Scientist: The target is a DUF952 domain-containing protein from Paracholeplasma, possibly just one domain of it, and the binder is a nanobody.

Target sequence: MIIVNMPMALIDEQPLGISLLENNPFIHASTPELFHRVLPKLIDKTDLAIILIDETKLDSVVKYEDKNNNQLFYPHIYGPINRAAIVSIHPFVVKDGQWIPPERIASDFEF

Starting nanobody: DVQLQASGGGSVQAGGSLRLSCVASQNLSSFFILGWYRQVPGSQRERVALIVRGKTYYAGSVEGRFTISRDNAKNSIYLQMNNLKPEDSAVYYCRATDYDIYWGQGTQVTVSS

Predicted complex (target, then binder):
């Protein structure tokens, strides 16, 4: 399972995430294990969605890349996200500076 | 580095057809995304058509009229444009993506009514 955050305004795109590929060769993604490292970049943003993806159903190429040379390999999606690969879409909710995971998926994440 | 050379633009009357070509300096199989974009002066460059691992995607304004394709033996990407309209007039740029984005120099398409 991999995770994409994007503006809520984009969740109805056909195909999903196509506008994110205008100025970047890939869509940034994370994993449940690495998501806590991405949170500081997301906390101050408004109107985000969190999208859970079964990468085995993606039509687009996924590459795990270590751009920072720190042995942390993040999934990069080189193309749009086909609807069949989407497990669920949720609002990304922050309260008192803390991410509030959706109740149905909270157990999938590590602190 | 990667070079993309676009050609095939020109002037045509509305309802006409044109075929754009883009030759890459390396094997097309090394790219994850191949595509065509267009730009009218004073506007942002807009997506026209993409190839992603054998799947094609089109802007709504061109779907059914334009066809993107590739010829791996010729390292070439094509855009067949049928039933052209004046609003299709723009500079057309081919694009290829691996870990970076590469652009062609563009080719002008002018459609007169």

Numbering runs sequentially along each chain, with no antibody scheme. Where is the site?

Colleague: It spans the target's helical I18, L21 and E22, strand residues including K63 and E65, and loops carrying P15, N23 to F26, D59 to V61, K67 and Y78 to P80. Every structure and outcome here comes from computation, with nothing measured in a lab.

Scientist: Each swap is in the nanobody, made on the best design so far and compared with it. What about I101W? In CDR3, I101 rests against the target's N23, N24 and P25.

Colleague: Predicted affinity is lower, and the model cannot place the nanobody reliably. Tryptophan may be too bulky for that loop.

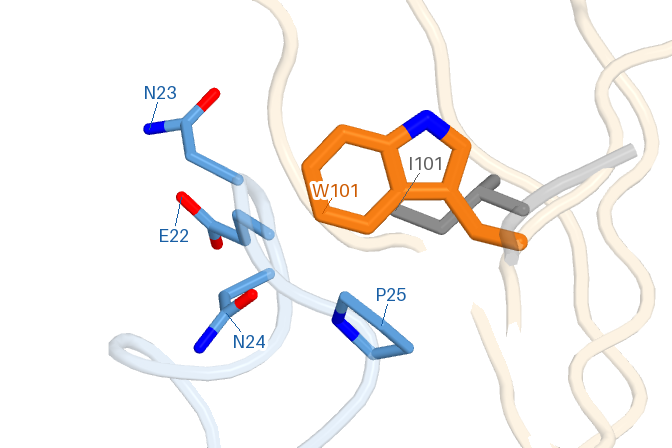
I101W near target E22 to P25, with the old side chain gray, the new one orange and target residues blue. Here and below, any dashes link polar atoms that lie close in one sampled model; some don't hold up in repeat predictions, and the text doesn't count them.

Scientist: And F32V? This CDR1 phenylalanine lies on the target's V61, K63 and Y78.

Colleague: Predicted binding is improved, making this the best design so far. Valine only grazes target Y78 and G79, while the binder's R53, Y57 and R95 gain packing and some other contacts go. Perhaps the rigid ring keeps its neighbors from settling.

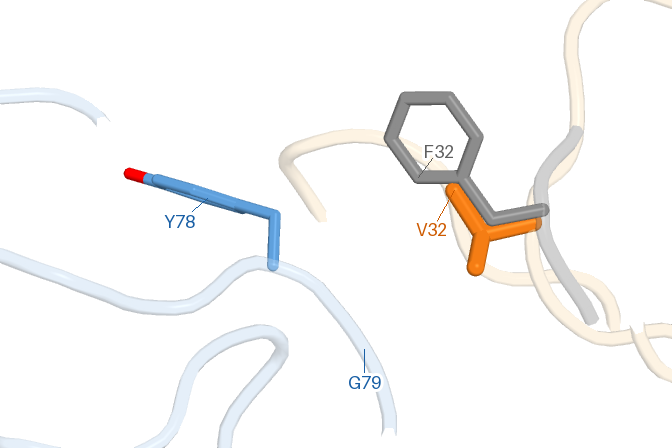
F32V beside target Y78 and G79, with the old binder laid onto the new pose.

Scientist: What does R53L do? In CDR2, R53 leans on target D59 and hydrogen bonds to its backbone and to S60.

Colleague: Predicted affinity is much lower, with no dependable pose. Leucine's side chain cannot form hydrogen bonds, which probably removes an anchor.

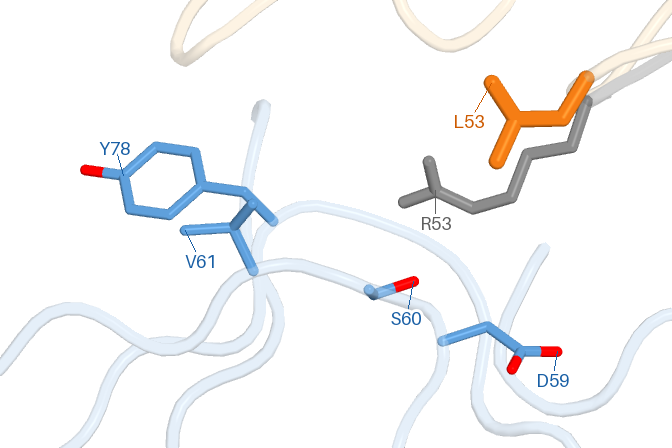
R53L laid onto the earlier pose, near target D59, S60, V61 and Y78.

Scientist: How about L50P, where the CDR2 leucine meets the target's I18?

Colleague: That sharply reduces predicted binding and leaves the placement uncertain. Proline shortens a hydrophobic side chain and constrains the backbone, and either could be responsible.

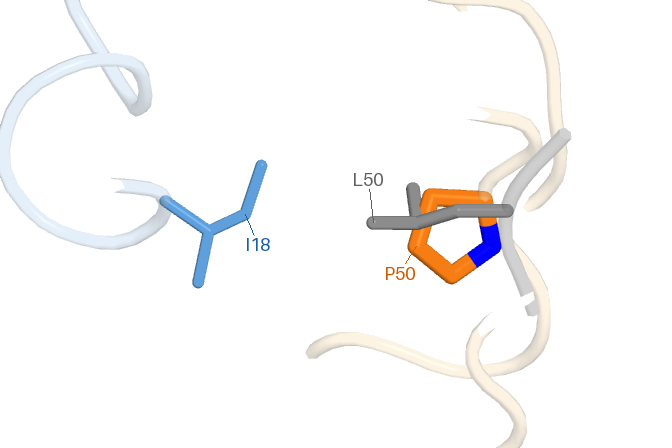
L50P laid onto the earlier pose, beside target I18.

Scientist: Take Y99H+I101M, both in CDR3. Y99 touches target K63 and Y78, and I101 sits on target N23 to P25.

Colleague: Predicted binding is greatly reduced, and no convincing complex emerges. A smaller, more polar ring and a more flexible chain might each loosen the packing, but their effects can't be separated.

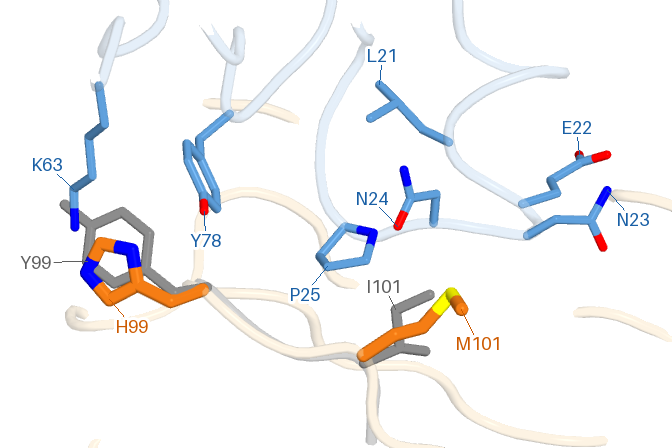
Y99H+I101M with target L21 to P25, K63 and Y78.

Scientist: What happens with D100F? That CDR3 aspartate only brushes the target's P25.

Colleague: Predicted affinity is far lower, and the pose is unreliable. So slight a contact doesn't explain it, though a large hydrophobic ring might disturb the loop's shape.

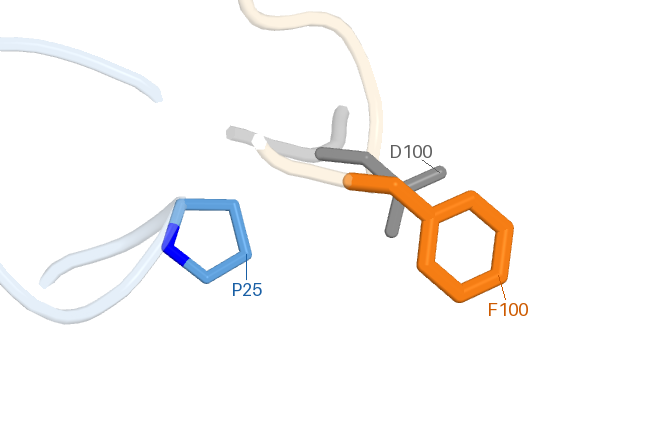
D100F beside target P25.

Scientist: And R53K+I101A? R53 hydrogen bonds to target D59 and S60, while I101 covers target N23 to P25.

Colleague: The pair strongly reduces predicted binding, with no trustworthy placement. Lysine keeps the charge but lacks arginine's broad hydrogen-bonding group, and alanine offers little to pack with. Either loss could matter.

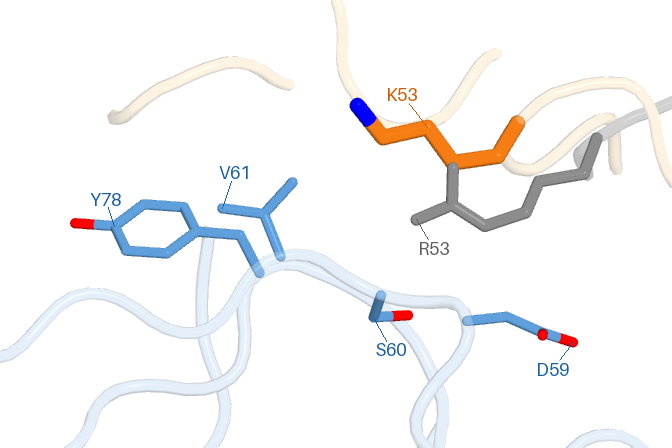
R53K near target D59, S60, V61 and Y78.

Scientist: What about I33V+R53K? In CDR1, I33 contacts the target's P80, and R53 has those same bonds to the target's D59 loop.

Colleague: Predicted affinity is much lower, and the docking is uncertain. Every design replacing R53 has fared badly, which suggests that arginine matters, but the shorter valine may contribute here.

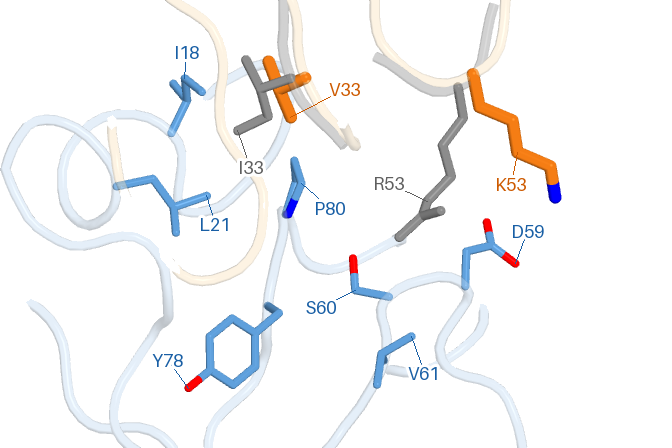
I33V+R53K laid onto the earlier pose, with target I18, L21, D59 to V61, Y78 and P80.

Scientist: How does Y99E fare, given that the tyrosine lies against target K63 and Y78?

Colleague: Predicted binding is reduced. The glutamate forms a salt bridge with target K63 and a backbone hydrogen bond to K67, but it leaves Y78 and sits near the target's negative E65. Repulsion, along with the binder's L50 losing target I18, may outweigh the gains.

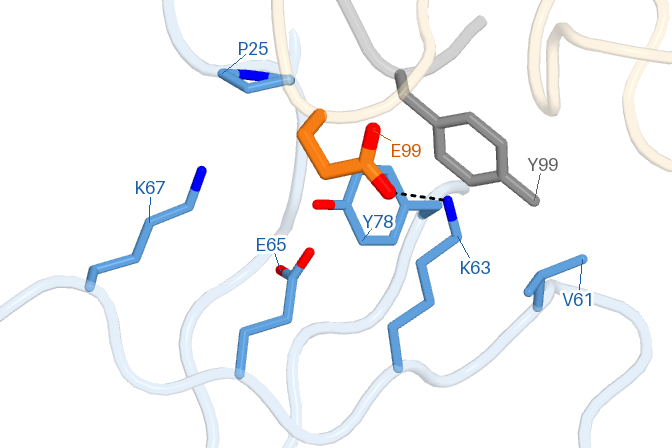
Y99E among target P25, V61, K63, E65, K67 and Y78.

Scientist: And Y57V? This CDR2 tyrosine rests on the target's Q14 and P15.

Colleague: Predicted affinity is far lower, with no clear pose. Aromatic rings stack well against proline, and valine is probably too short to substitute.

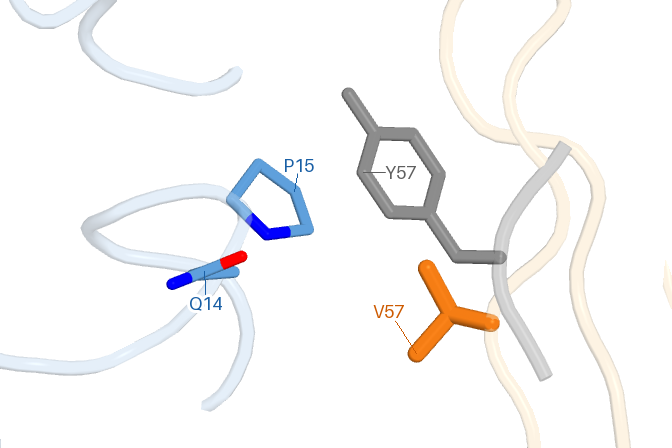
Y57V near target Q14 and P15.

Scientist: Consider I33P+R95Q. I33 touches target P80, while R95 in CDR3 leans on target E22 and hydrogen bonds to the backbone of L21 and E22.

Colleague: Predicted binding is heavily reduced, and the model finds no secure arrangement. Proline could distort CDR1, and glutamine lacks arginine's reach and charge, so neither can be singled out.

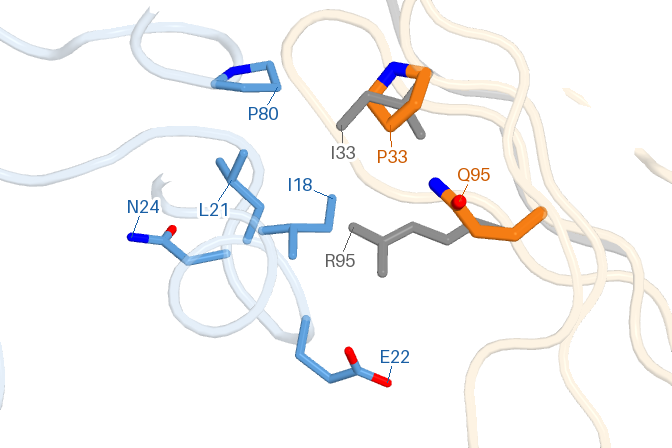
I33P+R95Q laid onto the earlier pose, with target I18, L21, E22, N24 and P80.

Scientist: What of T97S+D100E in CDR3? T97 sits against the target's P25, which D100 just skims.

Colleague: Predicted affinity is higher, and both swaps join F32V in the best design so far. S97 makes no consistent target contact, and E100 still skims P25. The binder's R95 trades its packing and backbone bond with target E22 for a salt bridge. The benefit may be indirect, through the loop's shape, and neither swap can take the credit alone.

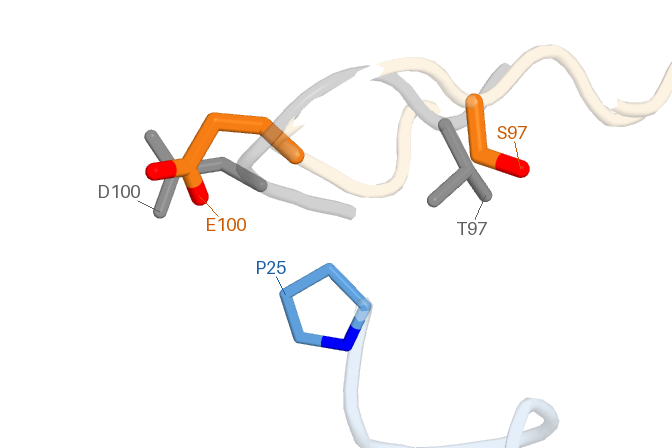
T97S+D100E beside target P25.

Scientist: On that design, what does Y99D do? The tyrosine still touches target K63 and Y78.

Colleague: Predicted binding is essentially unchanged, so Y99 stays. Aspartate forms a salt bridge with target K67, and the binder's V32 and R53 gain packing, while its Y37 and R47 each lose a polar contact. The exchanges seem to cancel.

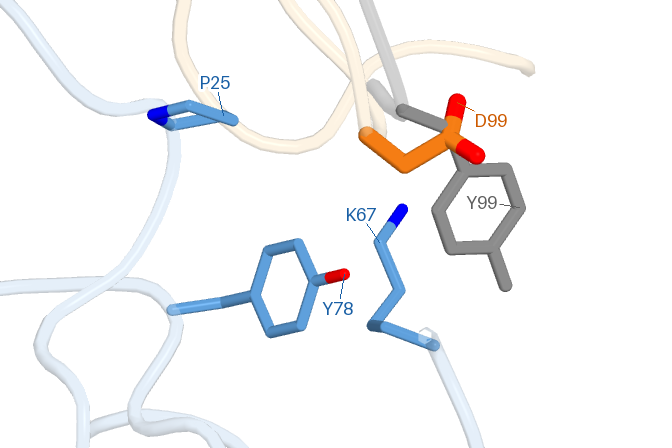
Y99D near target P25, K67 and Y78, with the old binder laid onto the new pose.

Scientist: And V52A, where the CDR2 valine presses on the target's P80?

Colleague: Predicted binding is greatly reduced. Alanine hardly reaches P80, the binder's I33 loses that proline too, and its R47 and R95 lose salt bridges to target E13 and E22. A snug hydrophobic fit here probably steadies the wider interface.

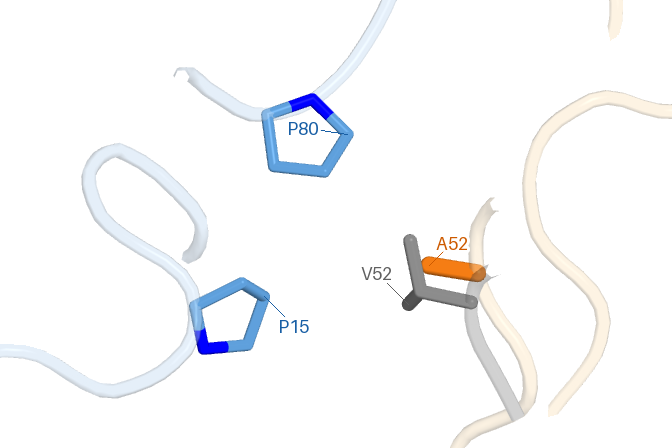
V52A near target P15 and P80.

Scientist: How about V52Y+Y99W? V52 meets target P80, and Y99 meets target K63 and Y78.

Colleague: Predicted affinity is lower. Y52 reaches target P15 and P80 and hydrogen bonds to S60, while W99 adds target V61 to the old contacts. The binder's R53 exchanges its backbone bond to target D59 for a salt bridge. Extra bulk may displace that anchor, though which ring would be responsible is unclear.

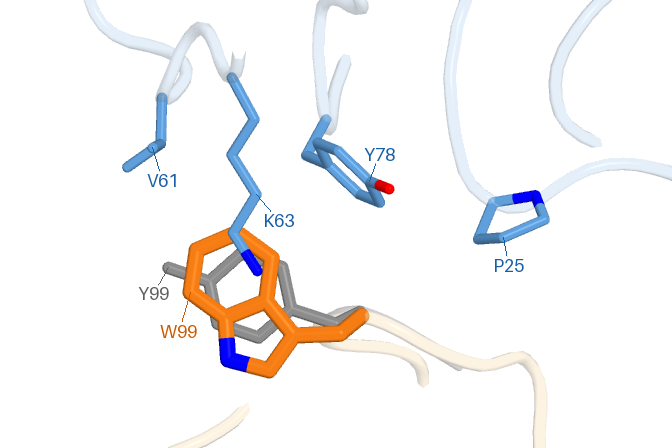
Y99W with target P25, V61, K63 and Y78.

Scientist: What about Y99E with S97 and E100 present? The tyrosine starts on target K63 and Y78, as before.

Colleague: This time predicted binding is about the same, and the swap isn't kept. Glutamate forms its salt bridge with target K63 while staying against Y78, with no close approach to E65, though the binder's R95 loses its bridge to target E22. The altered CDR3 may accommodate the charge better.

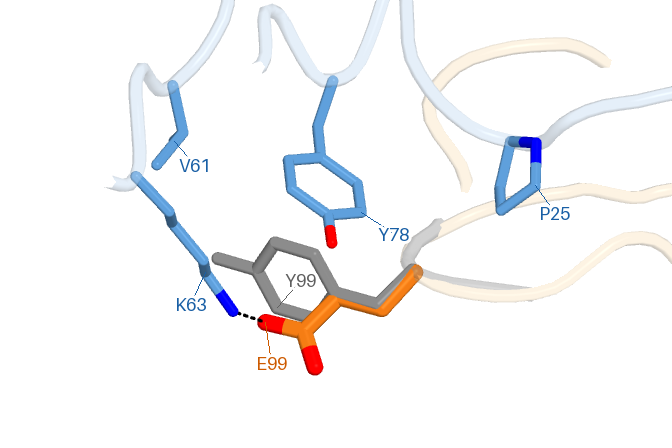
Y99E near target P25, V61, K63 and Y78.

Scientist: And V32E? The CDR1 valine only lightly touches the target's Y78, G79 and P80.

Colleague: Predicted affinity is much higher, so this swap is kept. The pose shifts, and glutamate lies along target V61, K63 and Y78, forming a salt bridge with K63. The binder's I33 moves from target P80 to L21 and Y78. Glutamate reaches the same patch as the original phenylalanine, but its flexibility and complementary charge probably suit it better.

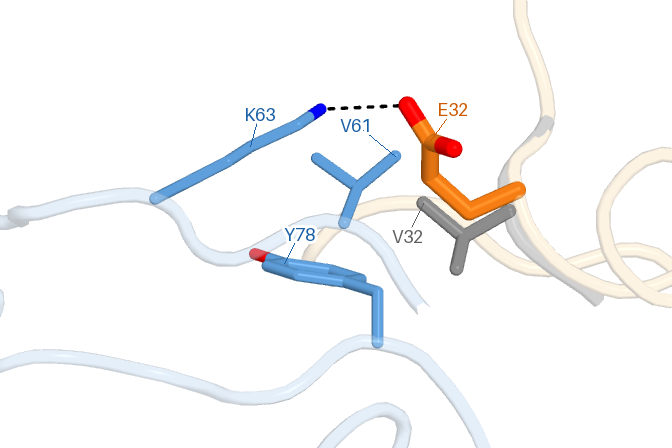
V32E with target V61, K63 and Y78, with the old binder laid onto the new pose.

Scientist: Which design is best overall?

Colleague: That one, carrying F32E+T97S+D100E relative to the start. Its predicted affinity is much higher than the starting nanobody's, and its interface is modelled with confidence.

Final nanobody: DVQLQASGGGSVQAGGSLRLSCVASQNLSSFEILGWYRQVPGSQRERVALIVRGKTYYAGSVEGRFTISRDNAKNSIYLQMNNLKPEDSAVYYCRASDYEIYWGQGTQVTVSS

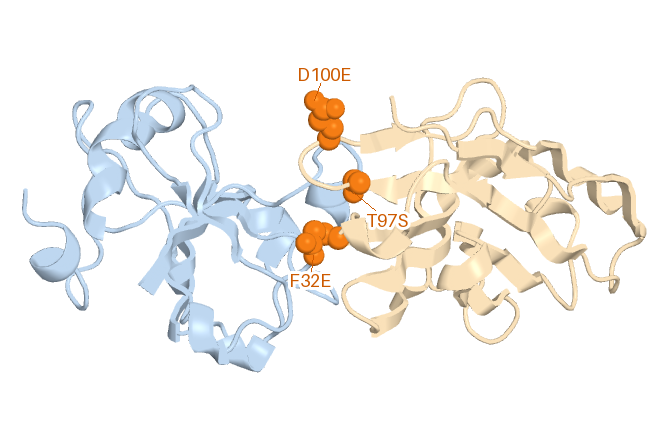
The whole final complex, with the target pale blue, the binder pale orange and side chains that differ from the start as orange spheres.

Scientist: So what does this target want from a binder?

Colleague: The predictions favor glutamate at binder position 32, pairing with target K63 and lying against V61 and Y78. They favor keeping the binder's R53 for hydrogen bonding to the target's D59 backbone, along with its hydrophobic contacts: L50 on target I18, V52 on target P80, Y57 on target P15 and I101 on the target's N23 to P25 loop.

The binder's I33 on target L21 and Y78, and its R95 bonding to the target backbone, also look worth keeping, though they are only changed in pairs. Its K55 and R47 form salt bridges with target D59 and E22 but are untested. In CDR3, S97 and E100 are favored together, and alongside them position 99 tolerates an acid without gaining from it.

The predictions argue against proline at binder position 50, shrinking 52 or 57, leucine at 53, bulky rings at 100 or 101, and a negative charge close to target E65. Extra contacts alone do not ensure higher predicted affinity.